The target was an HTH-like domain-containing protein from Actinomycetes.

Target sequence: MSRFQFVADHLHAFEVKWLCALVEVARSSFYAWLAGADGRAAREAADQVLAERIRVVHDEDNTYGAPRITAELNDGVPDGERVNHKRVARVMRSHGIAGYRRRRRENHGG

Starting antibody Fv, with H: for the heavy chain, L: for the light chain and residues numbered sequentially along each: VH: QVQLVESGGGLVQPGRSLRLSCAASGFSFRLYYMHWVRQVPGKGLEWVSGIGLTGKTTVYADFVKGRFTIARDNAKNSLFLQMNSLRAEDTALYYCAKALMLSPSTDRTFSVWGQGTTVTVSS VL: AIQMTQSPSSLSASVGDRVTITCRTSQTIYSLLNWYQQKPGKAPKLLIYDASTLYSGVPSRFSGSGYGTDFTLTISSLQPEDFATYFCQQIFSDDVAFGQGTKVEIK

Folding the sequences together gives this model.
């Protein structure tokens, strides 16, 4: 797996500049790599950025499911920047993020 | 209504310090990277610094490294810029800006700006 | 550092004119270029990001094009409220830089 693919796969957890420094590549080199990537890779990288924001909301209250997280993401957001809850739900599933309900033992590891 | 309001500017002598504040309202502040951008008379717009969602990651333009510190308080919807060892060339109108964050490349695309606070560094 | 050159530095045009502003970079930035509008005494406003994507709420008379080193902002029919200074911004390098601006004056 390339160092650039590593950066793209971890944008949900860390900011681009930090990841690039970790794997010793320039931020501009990462964007050059993305520009050469197919449309699927670009969409996956955008989903990773969305996942970072989803994790902030979910870490505050892990009972939130996709509808509530979508409401937080769309608070104060113009129509062209809104995310739909189906995309949020899909990104949550792909990152193992779920809204937990009153199940103390299952909630220990987050 | 999405709003960013900067404060803390003023007239100071070279070598002194100022702390700028930016109050955010009308959006989920904690979900956006935030930045400081300044408008320098005769030189135009210059990006100064940016900060990640939780405040743990910070980035700085080379011309302010070691002198300026960006910080955020998500509980208070506030962004800060501590400016130490000020120089005449730091004289500018300082803007608080919100990142767009639709993709990795828009983390430094500024979708909302405040009206700015003026910093004048002069003997 | 990536050099940014806007052309022209200023222009005068009549309401209804087609206005074109260019931004050139010293090396490829792919599509990683934004356009901002700044009216006198006001903060900049985002118009276009990623070279050609119109920001929400921006009138459709604004459009952007380009890839690599040559980029264009076009106002298809200039309106009185378009009197402003326009800035390009590259976001490819770490030091994120703005063009020097193009002042558009209405005759």
């Amino acid at each position: 797996m390339s160092r650039f693919q590593f950066v793209a796969d971890h944008l949900h957890a860390f900011e681009v500049k930090w990841l690039c420094a970790l794997v010793e590549v320039a931020r501009s080199s990462f964007y050059a790599w993305l520009a050469g990537a197919d449309g699927r890779a670009a969409r996956e990288a955008a989903d990773q950025v969305l996942a970072e924001r989803i994790r902030v909301v979910h870490d505050e209250d892990n009972t939130y499911g996709a509808p509530r997280i979508t409401a937080e993401l769309n608070d104060g957001v113009p129509d062209g920047e809104r995310v739909n809850h189906k995309r949020v739900a899909r990104v949550m599933r792909s990152h193992g993020i779920a809204g937990y309900r009153r199940r103390r033992r299952e909630n220990h590891g987050g | 209504q999405v709003q960013l309001v900067e404060s803390g500017g003023g007239l100071v002598q070279p070598g002194r310090s100022l702390r700028l504040s930016c109050a955010a309202s009308g959006f989920s502040f904690r979900l956006y990277y935030m930045h400081w951008v300044r408008q320098v008379p005769g030189k135009g717009l210059e990006w100064v610094s940016g900060i990640g969602l939780t405040g743990k990651t910070t980035v700085y333009a080379d011309f302010v490294k070691g002198r300026f510190t960006i910080a955020r308080d998500n509980a208070k919807n506030s962004l800060f810029l501590q400016m130490n060892s000020l120089r005449a060339e730091d004289t500018a109108l300082y803007y608080c800006a919100k990142a767009l964050m639709l993709s990795p490349s828009t983390d430094r695309t500024f979708s909302v700006w405040g009206q700015g606070t003026t910093v004048t560094v002069s003997s | 550092a990536i050099q940014m050159t806007q052309s022209p530095s200023s222009l005068s045009a009549s309401v209804g004119d087609r206005v074109t502003i260019t931004c050139r970079t010293s090396q490829t930035i792919y599509s990683l270029l934004n356009w901002y509008q700044q009216k006198p005494g006001k903060a900049p406003k985002l118009l276009i990001y990623d070279a050609s994507t119109l920001y929400s709420g921006v009138p459709s008379r604004f459009s952007g094009s380009g890839y690599g080193t040559d980029f264009t902002l076009t106002i298809s029919s200039l309106q009185p409220e378009d009197f402003a200074t326009y800035f390009c911004q590259q976001i490819f390098s770490d030091d994120v830089a703005f063009g020097q601006g193009t002042k558009v004056e209405i005759k």

No laboratory measurements went into this page; the structures and the binding outcomes alike were computational predictions.

Step 1 combined two mutations, H:R30S in CDR-H1 and L:S56T in CDR-L2. H:Arg30 lay against the target's Val56, Glu60 and Glu72 and formed salt bridges with both glutamates. L:Ser56 made only light contact with the target's Pro78, Asp79 and Gly80. The H:R30S, L:S56T variant showed unchanged predicted binding to the target, so the parent sequence stayed as it was. H:Ser30 kept only a light touch on Val56 and Glu60, while L:Thr56 settled against Pro78. Losing two salt bridges would be expected to cost something, and the modelled contacts did not clearly show what made up for it.

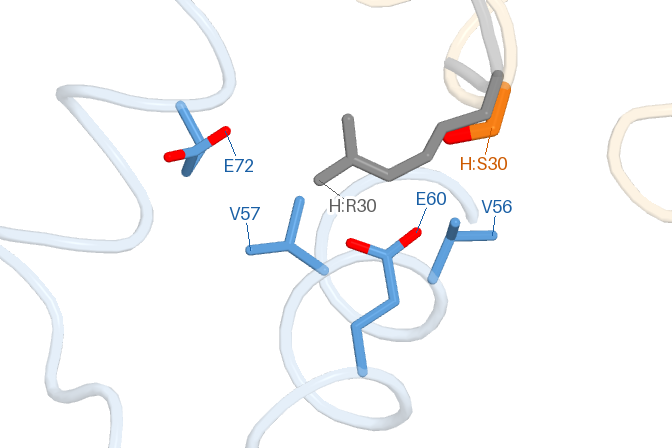
Close-up of H:R30S, with the old side chain in gray, the new one in orange and the target's Val56, Val57, Glu60 and Glu72 in blue. Dashes in these pictures mark polar contacts in a single prediction; the text counts only contacts that most of the models share.

Step 2 tested L:L32Y in CDR-L1. L:Leu32 rested on the target's Tyr31. Substitution set L:L32Y; predicted standing against the parent sequence: outperformed it. The mutation was carried forward. L:Tyr32 still covered the target's Tyr31, reached Ala35 as well, and its side chain hydrogen-bonded to the backbone of Tyr31. A likely reason is that tyrosine offered both an aromatic surface and a polar hydroxyl, where leucine had only a greasy one.

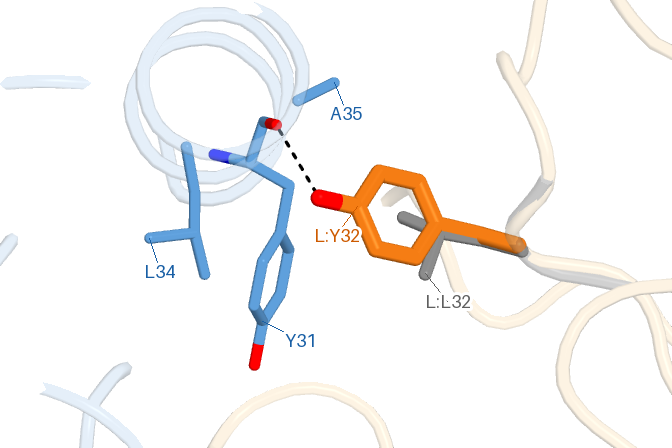
Close-up of L:L32Y, with the target's Tyr31, Leu34 and Ala35.

Step 3 tested H:L53I in CDR-H2. H:Leu53 touched the target's Glu52, Arg53 and Val56. In terms of binding the target, H:L53I presumably made the binder on par with the parent sequence, which was kept. H:Ile53 held on to Glu52 but lost its contacts with Arg53 and Val56, and the backbone hydrogen bond from H:Leu31 to Arg53 also disappeared. Isoleucine is as hydrophobic as leucine and about the same size, which may be why the change was tolerated.

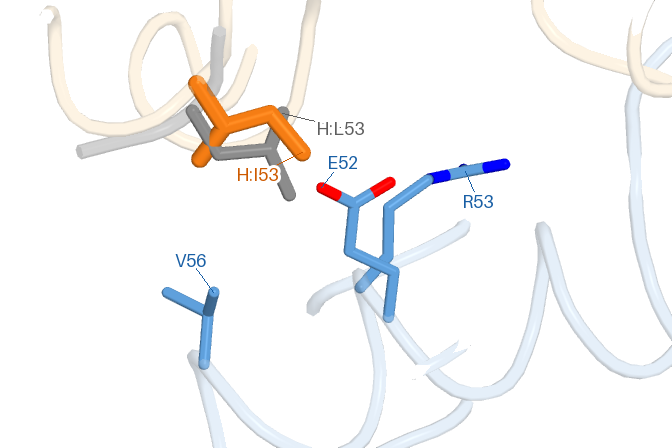
Close-up of H:L53I, with the target's Glu52, Arg53 and Val56.

Step 4 combined H:Y33W in CDR-H1 with L:Y32I in CDR-L1. H:Tyr33 touched the target's Glu15 and Glu52 and hydrogen-bonded to Glu52. L:Tyr32 covered the target's Tyr31 and Ala35 and hydrogen-bonded to the backbone of Tyr31. In terms of predicted binding, H:Y33W with L:Y32I was a step backward from the parent sequence, and neither mutation was kept. H:Trp33 kept only Glu15, and L:Ile32 kept only its contact with Tyr31. Both positions lost a hydrogen bond, a plausible cause, although the pair did not show which loss mattered more.

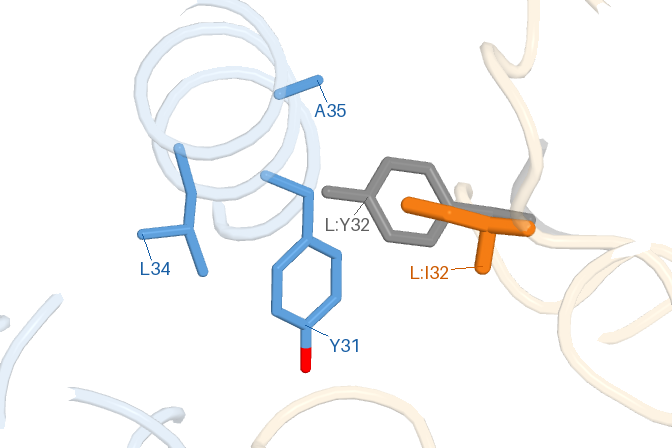
Close-up of L:Y32I, with the target's Tyr31, Leu34 and Ala35.

Step 5 combined H:R30L in CDR-H1 with L:I91P in CDR-L3. H:Arg30 had its salt bridges to the target's Glu60 and Glu72 and its contact with Val56; L:Ile91 only grazed the target's Tyr31. So here's the deal with the H:R30L, L:I91P variant: it was predicted to bind the target about the same, and the parent sequence stood. H:Leu30 remained against Val56 and Glu60 without any salt bridge, and the backbone of L:Pro91 hydrogen-bonded to Arg27. The leucine's hydrophobic contact with Val56 may have offset part of the lost charge pairing, though the two mutations were not tested apart.

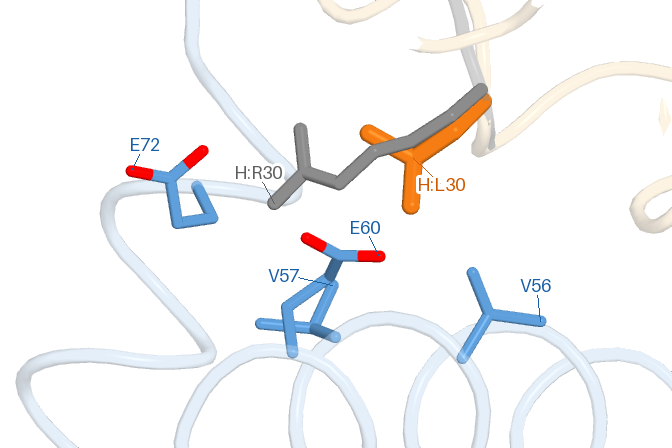
Close-up of H:R30L, with the target's Val56, Val57, Glu60 and Glu72.

Step 6 tested L:F92D in CDR-L3. L:Phe92 lay against the target's Ser28, Tyr31 and Ala32. For binding to the target, L:F92D was predicted to be harmful, and it was dropped. L:Asp92 gained several hydrogen bonds to Arg27 and Ser28, but its contacts with Tyr31 and Ala32 were gone. The new polar contacts apparently did not repay the lost aromatic surface beside Tyr31 and Ala32.

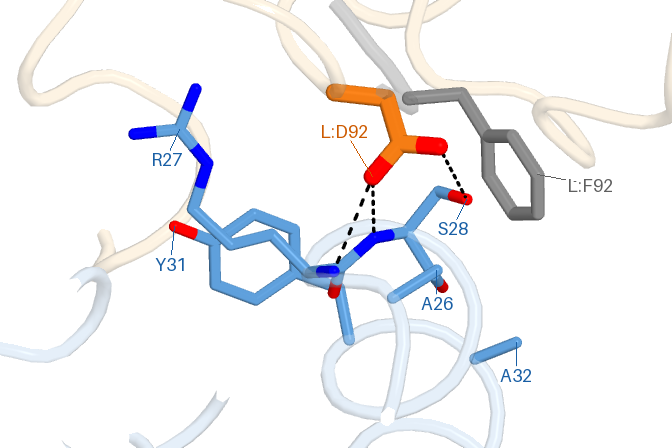
Close-up of L:F92D, with the target's Ala26, Arg27, Ser28, Tyr31 and Ala32.

Step 7 combined L:Y55V in CDR-L2 with L:D94E in CDR-L3. L:Tyr55 touched the target's Glu81 and hydrogen-bonded to it. L:Asp94 touched Lys17 and Arg27 and formed a salt bridge with Lys17. The L:Y55V, L:D94E variant showed unchanged predicted binding to the target, and the parent sequence was kept. L:Val55 made only faint contact with Glu81, while L:Glu94 preserved the salt bridge to Lys17. Keeping a negative charge at L:94 probably helped the pair hold level.

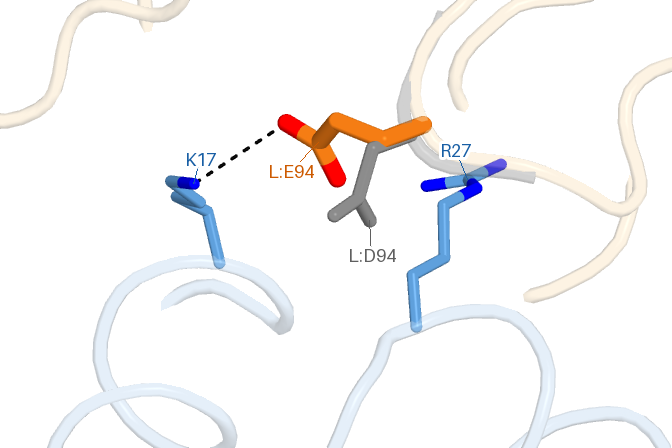
Close-up of L:D94E, with the target's Lys17 and Arg27.

Step 8 combined H:R30Y in CDR-H1 with H:L53D in CDR-H2. H:Arg30 bridged to the target's Glu60 and Glu72 and touched Val56; H:Leu53 touched Glu52, Arg53 and Val56. Substitution set H:R30Y, H:L53D; predicted standing against the parent sequence: underperformed it by a wide margin. Neither mutation was kept. H:Tyr30 stayed on the same three target residues and hydrogen-bonded to Glu72, but H:Asp53 sat near Glu15 and Glu52, and H:Tyr33 lost its hold on Glu52. Repulsion between the new acid and the target's glutamates was a likely contributor.

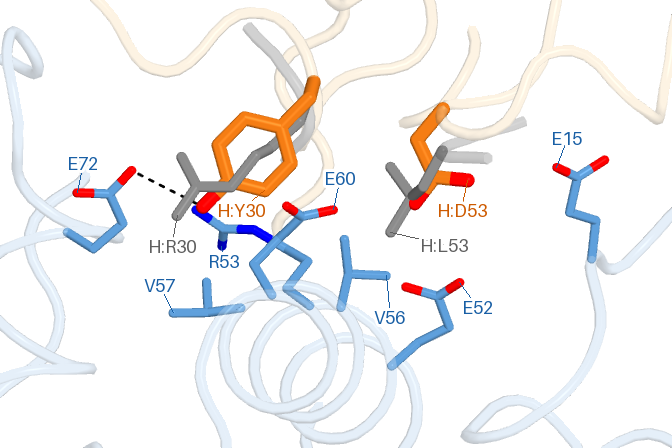
Close-up of H:R30Y and H:L53D, with the target's Glu15, Glu52, Arg53, Val56, Val57, Glu60 and Glu72.

Step 9 combined H:L31Q in CDR-H1 with L:D94Q in CDR-L3. H:Leu31 touched the target's Val56, Val57, Glu72 and Leu73, and its backbone hydrogen-bonded to Arg53. L:Asp94 formed a salt bridge with Lys17 and also touched Arg27. In terms of binding the target, H:L31Q with L:D94Q presumably made the binder far inferior to the parent sequence, which was retained. H:Gln31 hydrogen-bonded to Arg53 and to the backbone of Glu72 but left both valines, and L:Gln94 kept only slight contact with Lys17 and Arg27. A polar side chain had replaced a hydrophobic one and a neutral one a charged one; either could have contributed.

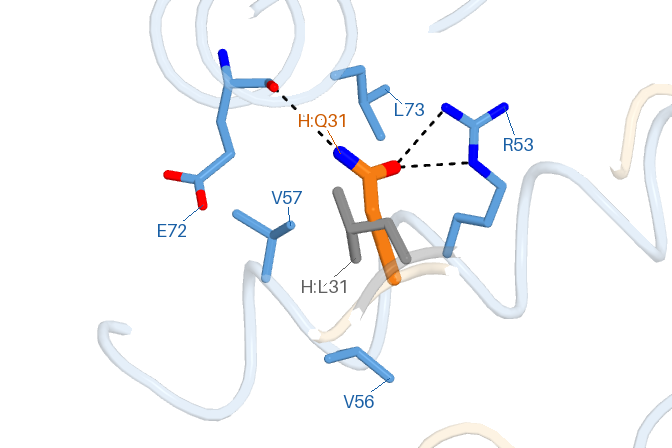
Close-up of H:L31Q, with the target's Arg53, Val56, Val57, Glu72 and Leu73.

Step 10 tested H:R108Q in CDR-H3. H:Arg108 lay against the target's Arg27, two positive charges close together. In terms of predicted binding, H:R108Q was neither a gain nor a loss relative to the parent sequence, and it was not adopted. H:Gln108 only brushed Lys17 and Arg27. Relief from the like charges may have balanced the lost contact.

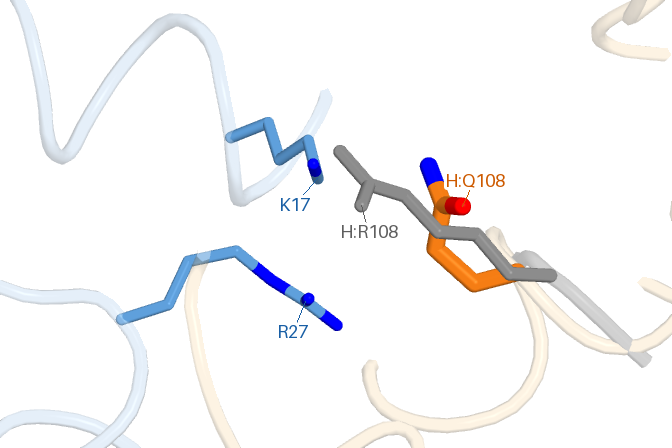
Close-up of H:R108Q, with the target's Lys17 and Arg27.

Step 11 combined H:L100A in CDR-H3 with L:Y30L in CDR-L1. H:Leu100 rested on the target's Glu81, and L:Tyr30 on Ala32 and Ala35. So here's the deal with the H:L100A, L:Y30L variant: it was predicted to bind the target worse, and the parent sequence stood. H:Ala100 had little left to offer Glu81, and L:Leu30 kept Ala32 but not Ala35. Both new side chains were smaller, so lost contact area was a reasonable explanation, with the two shares unresolved.

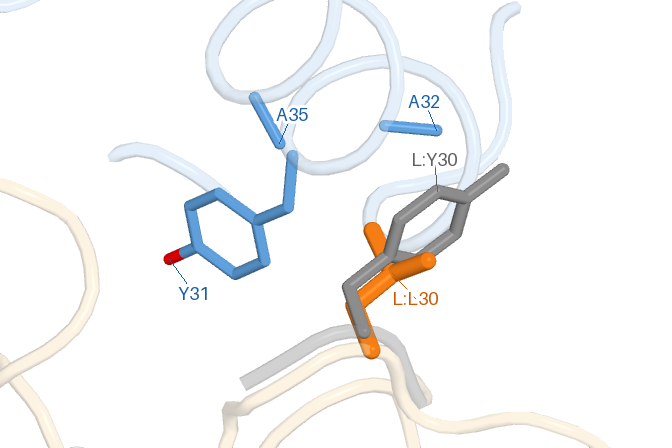
Close-up of L:Y30L, with the target's Tyr31, Ala32 and Ala35.

Step 12 combined H:S111D in CDR-H3 with L:S93D in CDR-L3. Both serines were marginal: H:Ser111 skimmed the target's Glu81 and L:Ser93 skimmed Ser28. For binding to the target, H:S111D with L:S93D was predicted to be beneficial, and both mutations were carried forward. H:Asp111 had no lasting contact with the target, while the backbone of L:Asp93 hydrogen-bonded to Arg27. A negative charge near Arg27 was plausibly favorable, but the pair left the credit undivided.

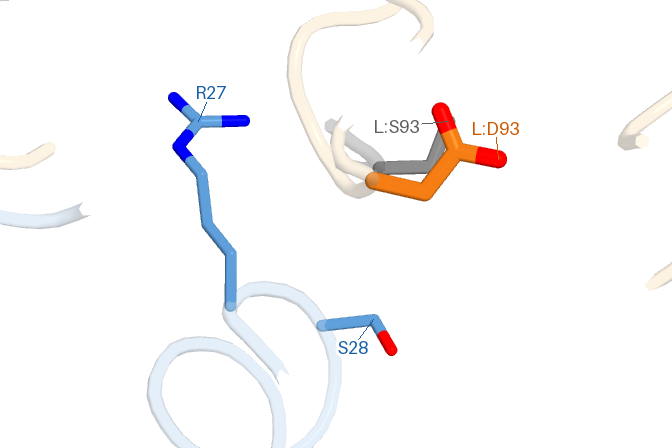
Close-up of L:S93D, with the target's Arg27 and Ser28.

Step 13 combined L:Y30N in CDR-L1 with L:Y55Q in CDR-L2. L:Tyr30 covered the target's Ala32 and Ala35, and L:Tyr55 lay against Glu81. The L:Y30N, L:Y55Q variant showed strongly reduced predicted binding to the target, and both mutations were dropped. L:Asn30 lost the target altogether, L:Gln55 scarcely met Glu81, and the whole binder shifted in the model. Replacing two large aromatic side chains with smaller polar ones probably weakened this edge of the interface.

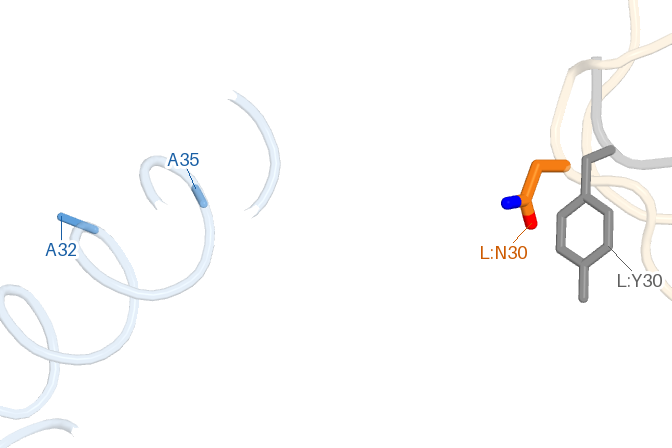
Close-up of L:Y30N, with the target's Ala32 and Ala35.

Step 14 combined H:S105L in CDR-H3 with L:D93N in CDR-L3. H:Ser105 made faint contact with the target's Tyr31, and the backbone of L:Asp93 hydrogen-bonded to Arg27. Substitution set H:S105L, L:D93N; predicted standing against the parent sequence: underperformed it. The parent sequence was kept. H:Leu105 gained a firmer contact with Tyr31, but L:Asn93 lost the hydrogen bond and only skimmed Arg27 and Ser28. Loss of the negative charge near Arg27 may have contributed, though H:S105L could not be ruled out as the cause.

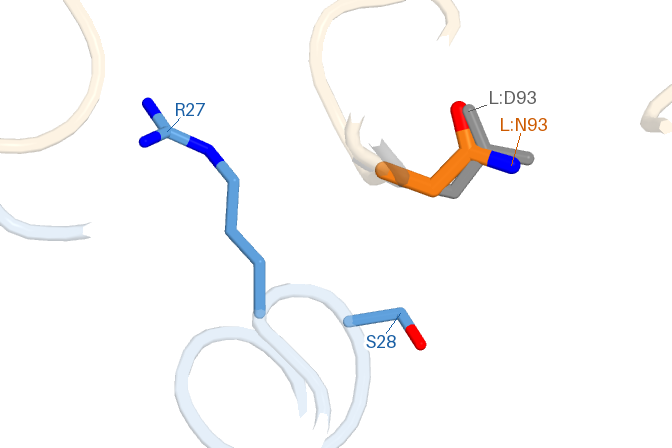
Close-up of L:D93N, with the target's Arg27 and Ser28.

Step 15 combined H:R30Y in CDR-H1 with H:D107Y in CDR-H3. H:Arg30 held its salt bridges to the target's Glu60 and Glu72. H:Asp107 formed a salt bridge with Arg27 and hydrogen-bonded to Tyr31, though it also sat near the acidic Glu15. In terms of binding the target, H:R30Y with H:D107Y presumably made the binder far inferior to the parent sequence, which remained in place. H:Tyr30 touched Val56, Val57 and Glu60 and hydrogen-bonded to Glu72, whereas H:Tyr107 lost contact with the target. The lost charge pairings were a possible cause, but the two mutations could not be separated.

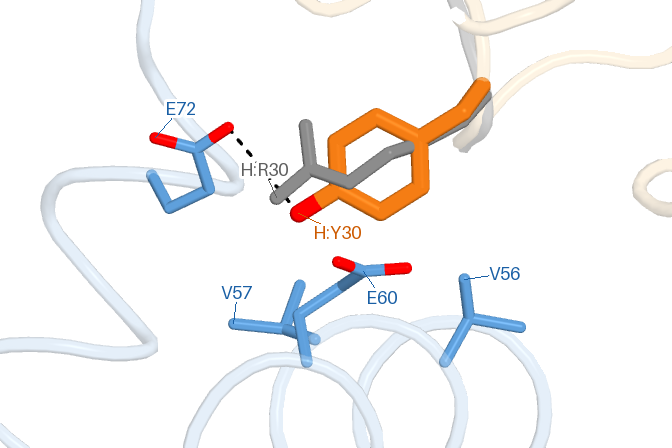
Close-up of H:R30Y, with the target's Val56, Val57, Glu60 and Glu72.

Step 16 combined H:V59Y in CDR-H2 with H:R108Y in CDR-H3. H:Val59 rested on the target's Lys17. H:Arg108 touched Arg27 despite the matching charge and formed a salt bridge with Glu15. In terms of predicted binding, H:V59Y with H:R108Y was an improvement over the parent sequence, and both mutations were carried forward. H:Tyr59 touched Glu15 and Lys17 and hydrogen-bonded to Glu15; H:Tyr108 stayed against Arg27 without a positive charge of its own. Larger side chains with a polar group plausibly suited this charged patch, with the credit shared.

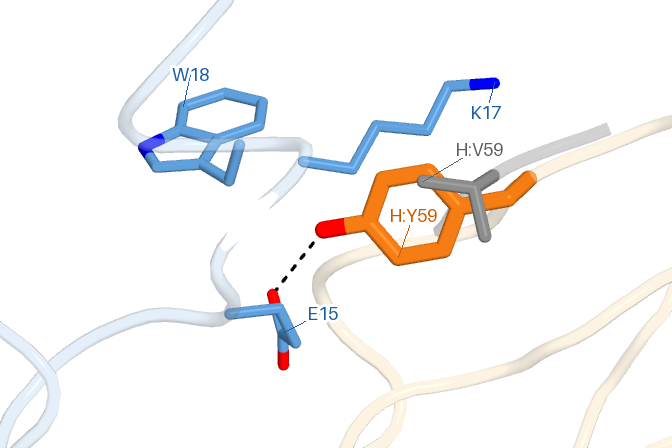
Close-up of H:V59Y, with the target's Glu15, Lys17 and Trp18.

Step 17 combined H:R30Y in CDR-H1 with H:Y59R in CDR-H2. H:Arg30 bridged to the target's Glu60 and Glu72, and H:Tyr59 touched Glu15 and Lys17 with a hydrogen bond to Glu15. So here's the deal with the H:R30Y, H:Y59R variant: it was predicted to bind the target much worse, and neither mutation was kept. H:Tyr30 again hydrogen-bonded to Glu72, and H:Arg59 formed a salt bridge with Glu15 but crowded the positive Lys17. That repulsion may have contributed, though the contacts did not fully explain so large a drop.

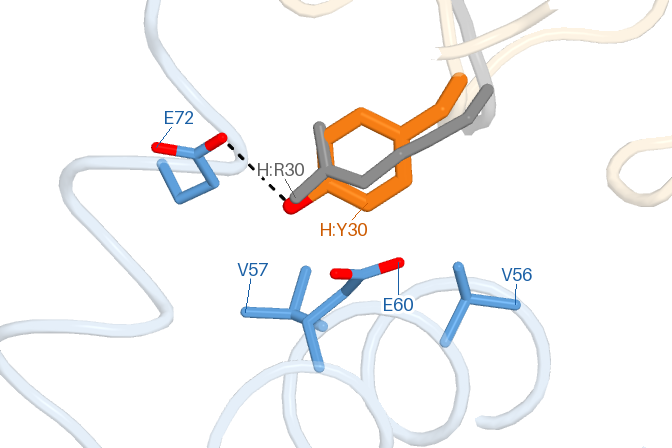
Close-up of H:R30Y, with the target's Val56, Val57, Glu60 and Glu72.

The best design overall was the parent sequence left by step 16, carrying L:L32Y, H:S111D, L:S93D, H:V59Y and H:R108Y. It was predicted to bind far better than the starting Fv.

Best design: VH: QVQLVESGGGLVQPGRSLRLSCAASGFSFRLYYMHWVRQVPGKGLEWVSGIGLTGKTTYYADFVKGRFTIARDNAKNSLFLQMNSLRAEDTALYYCAKALMLSPSTDYTFDVWGQGTTVTVSS VL: AIQMTQSPSSLSASVGDRVTITCRTSQTIYSYLNWYQQKPGKAPKLLIYDASTLYSGVPSRFSGSGYGTDFTLTISSLQPEDFATYFCQQIFDDDVAFGQGTKVEIK

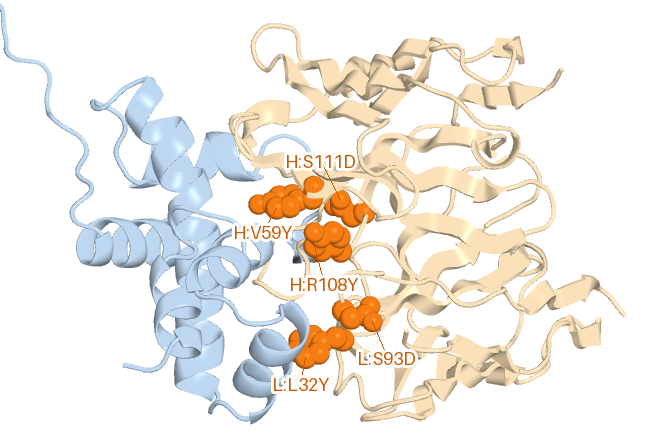
The whole final complex, with the target in pale blue, the binder in pale orange and the side chains that differ from the start as orange spheres.

Around the target's Tyr31, Ala32 and Ala35, the predictions favored aromatic side chains from the light chain. The clearest evidence was tyrosine at L:32 and phenylalanine at L:92, since L:L32Y and L:F92D were each tested alone. Tyrosine at L:30 also looked worth keeping, although its replacements were only tried in pairs.

Near the target's Lys17 and Arg27, the predictions leaned toward acidic residues at L:93 and L:94, and toward tyrosine at H:59 and H:108. An extra positive charge there looked risky. At H:53, a hydrophobic residue was favored; leucine and isoleucine came out level, while aspartate, near Glu15 and Glu52, appeared in a much weaker pair. Leucine at H:31 suited Val56 and Val57, with the caveat that glutamine was tested only alongside another mutation.

H:30 was the puzzle. Serine and leucine were each tolerated in pairs despite losing the salt bridges, yet all three pairs containing tyrosine fared far worse, even though tyrosine hydrogen-bonded to Glu72. The predictions therefore favored avoiding tyrosine there, without proving it was to blame. More broadly, they favored filling the hydrophobic and aromatic contacts first, then matching charges, and not counting on new hydrogen bonds to repay lost packing.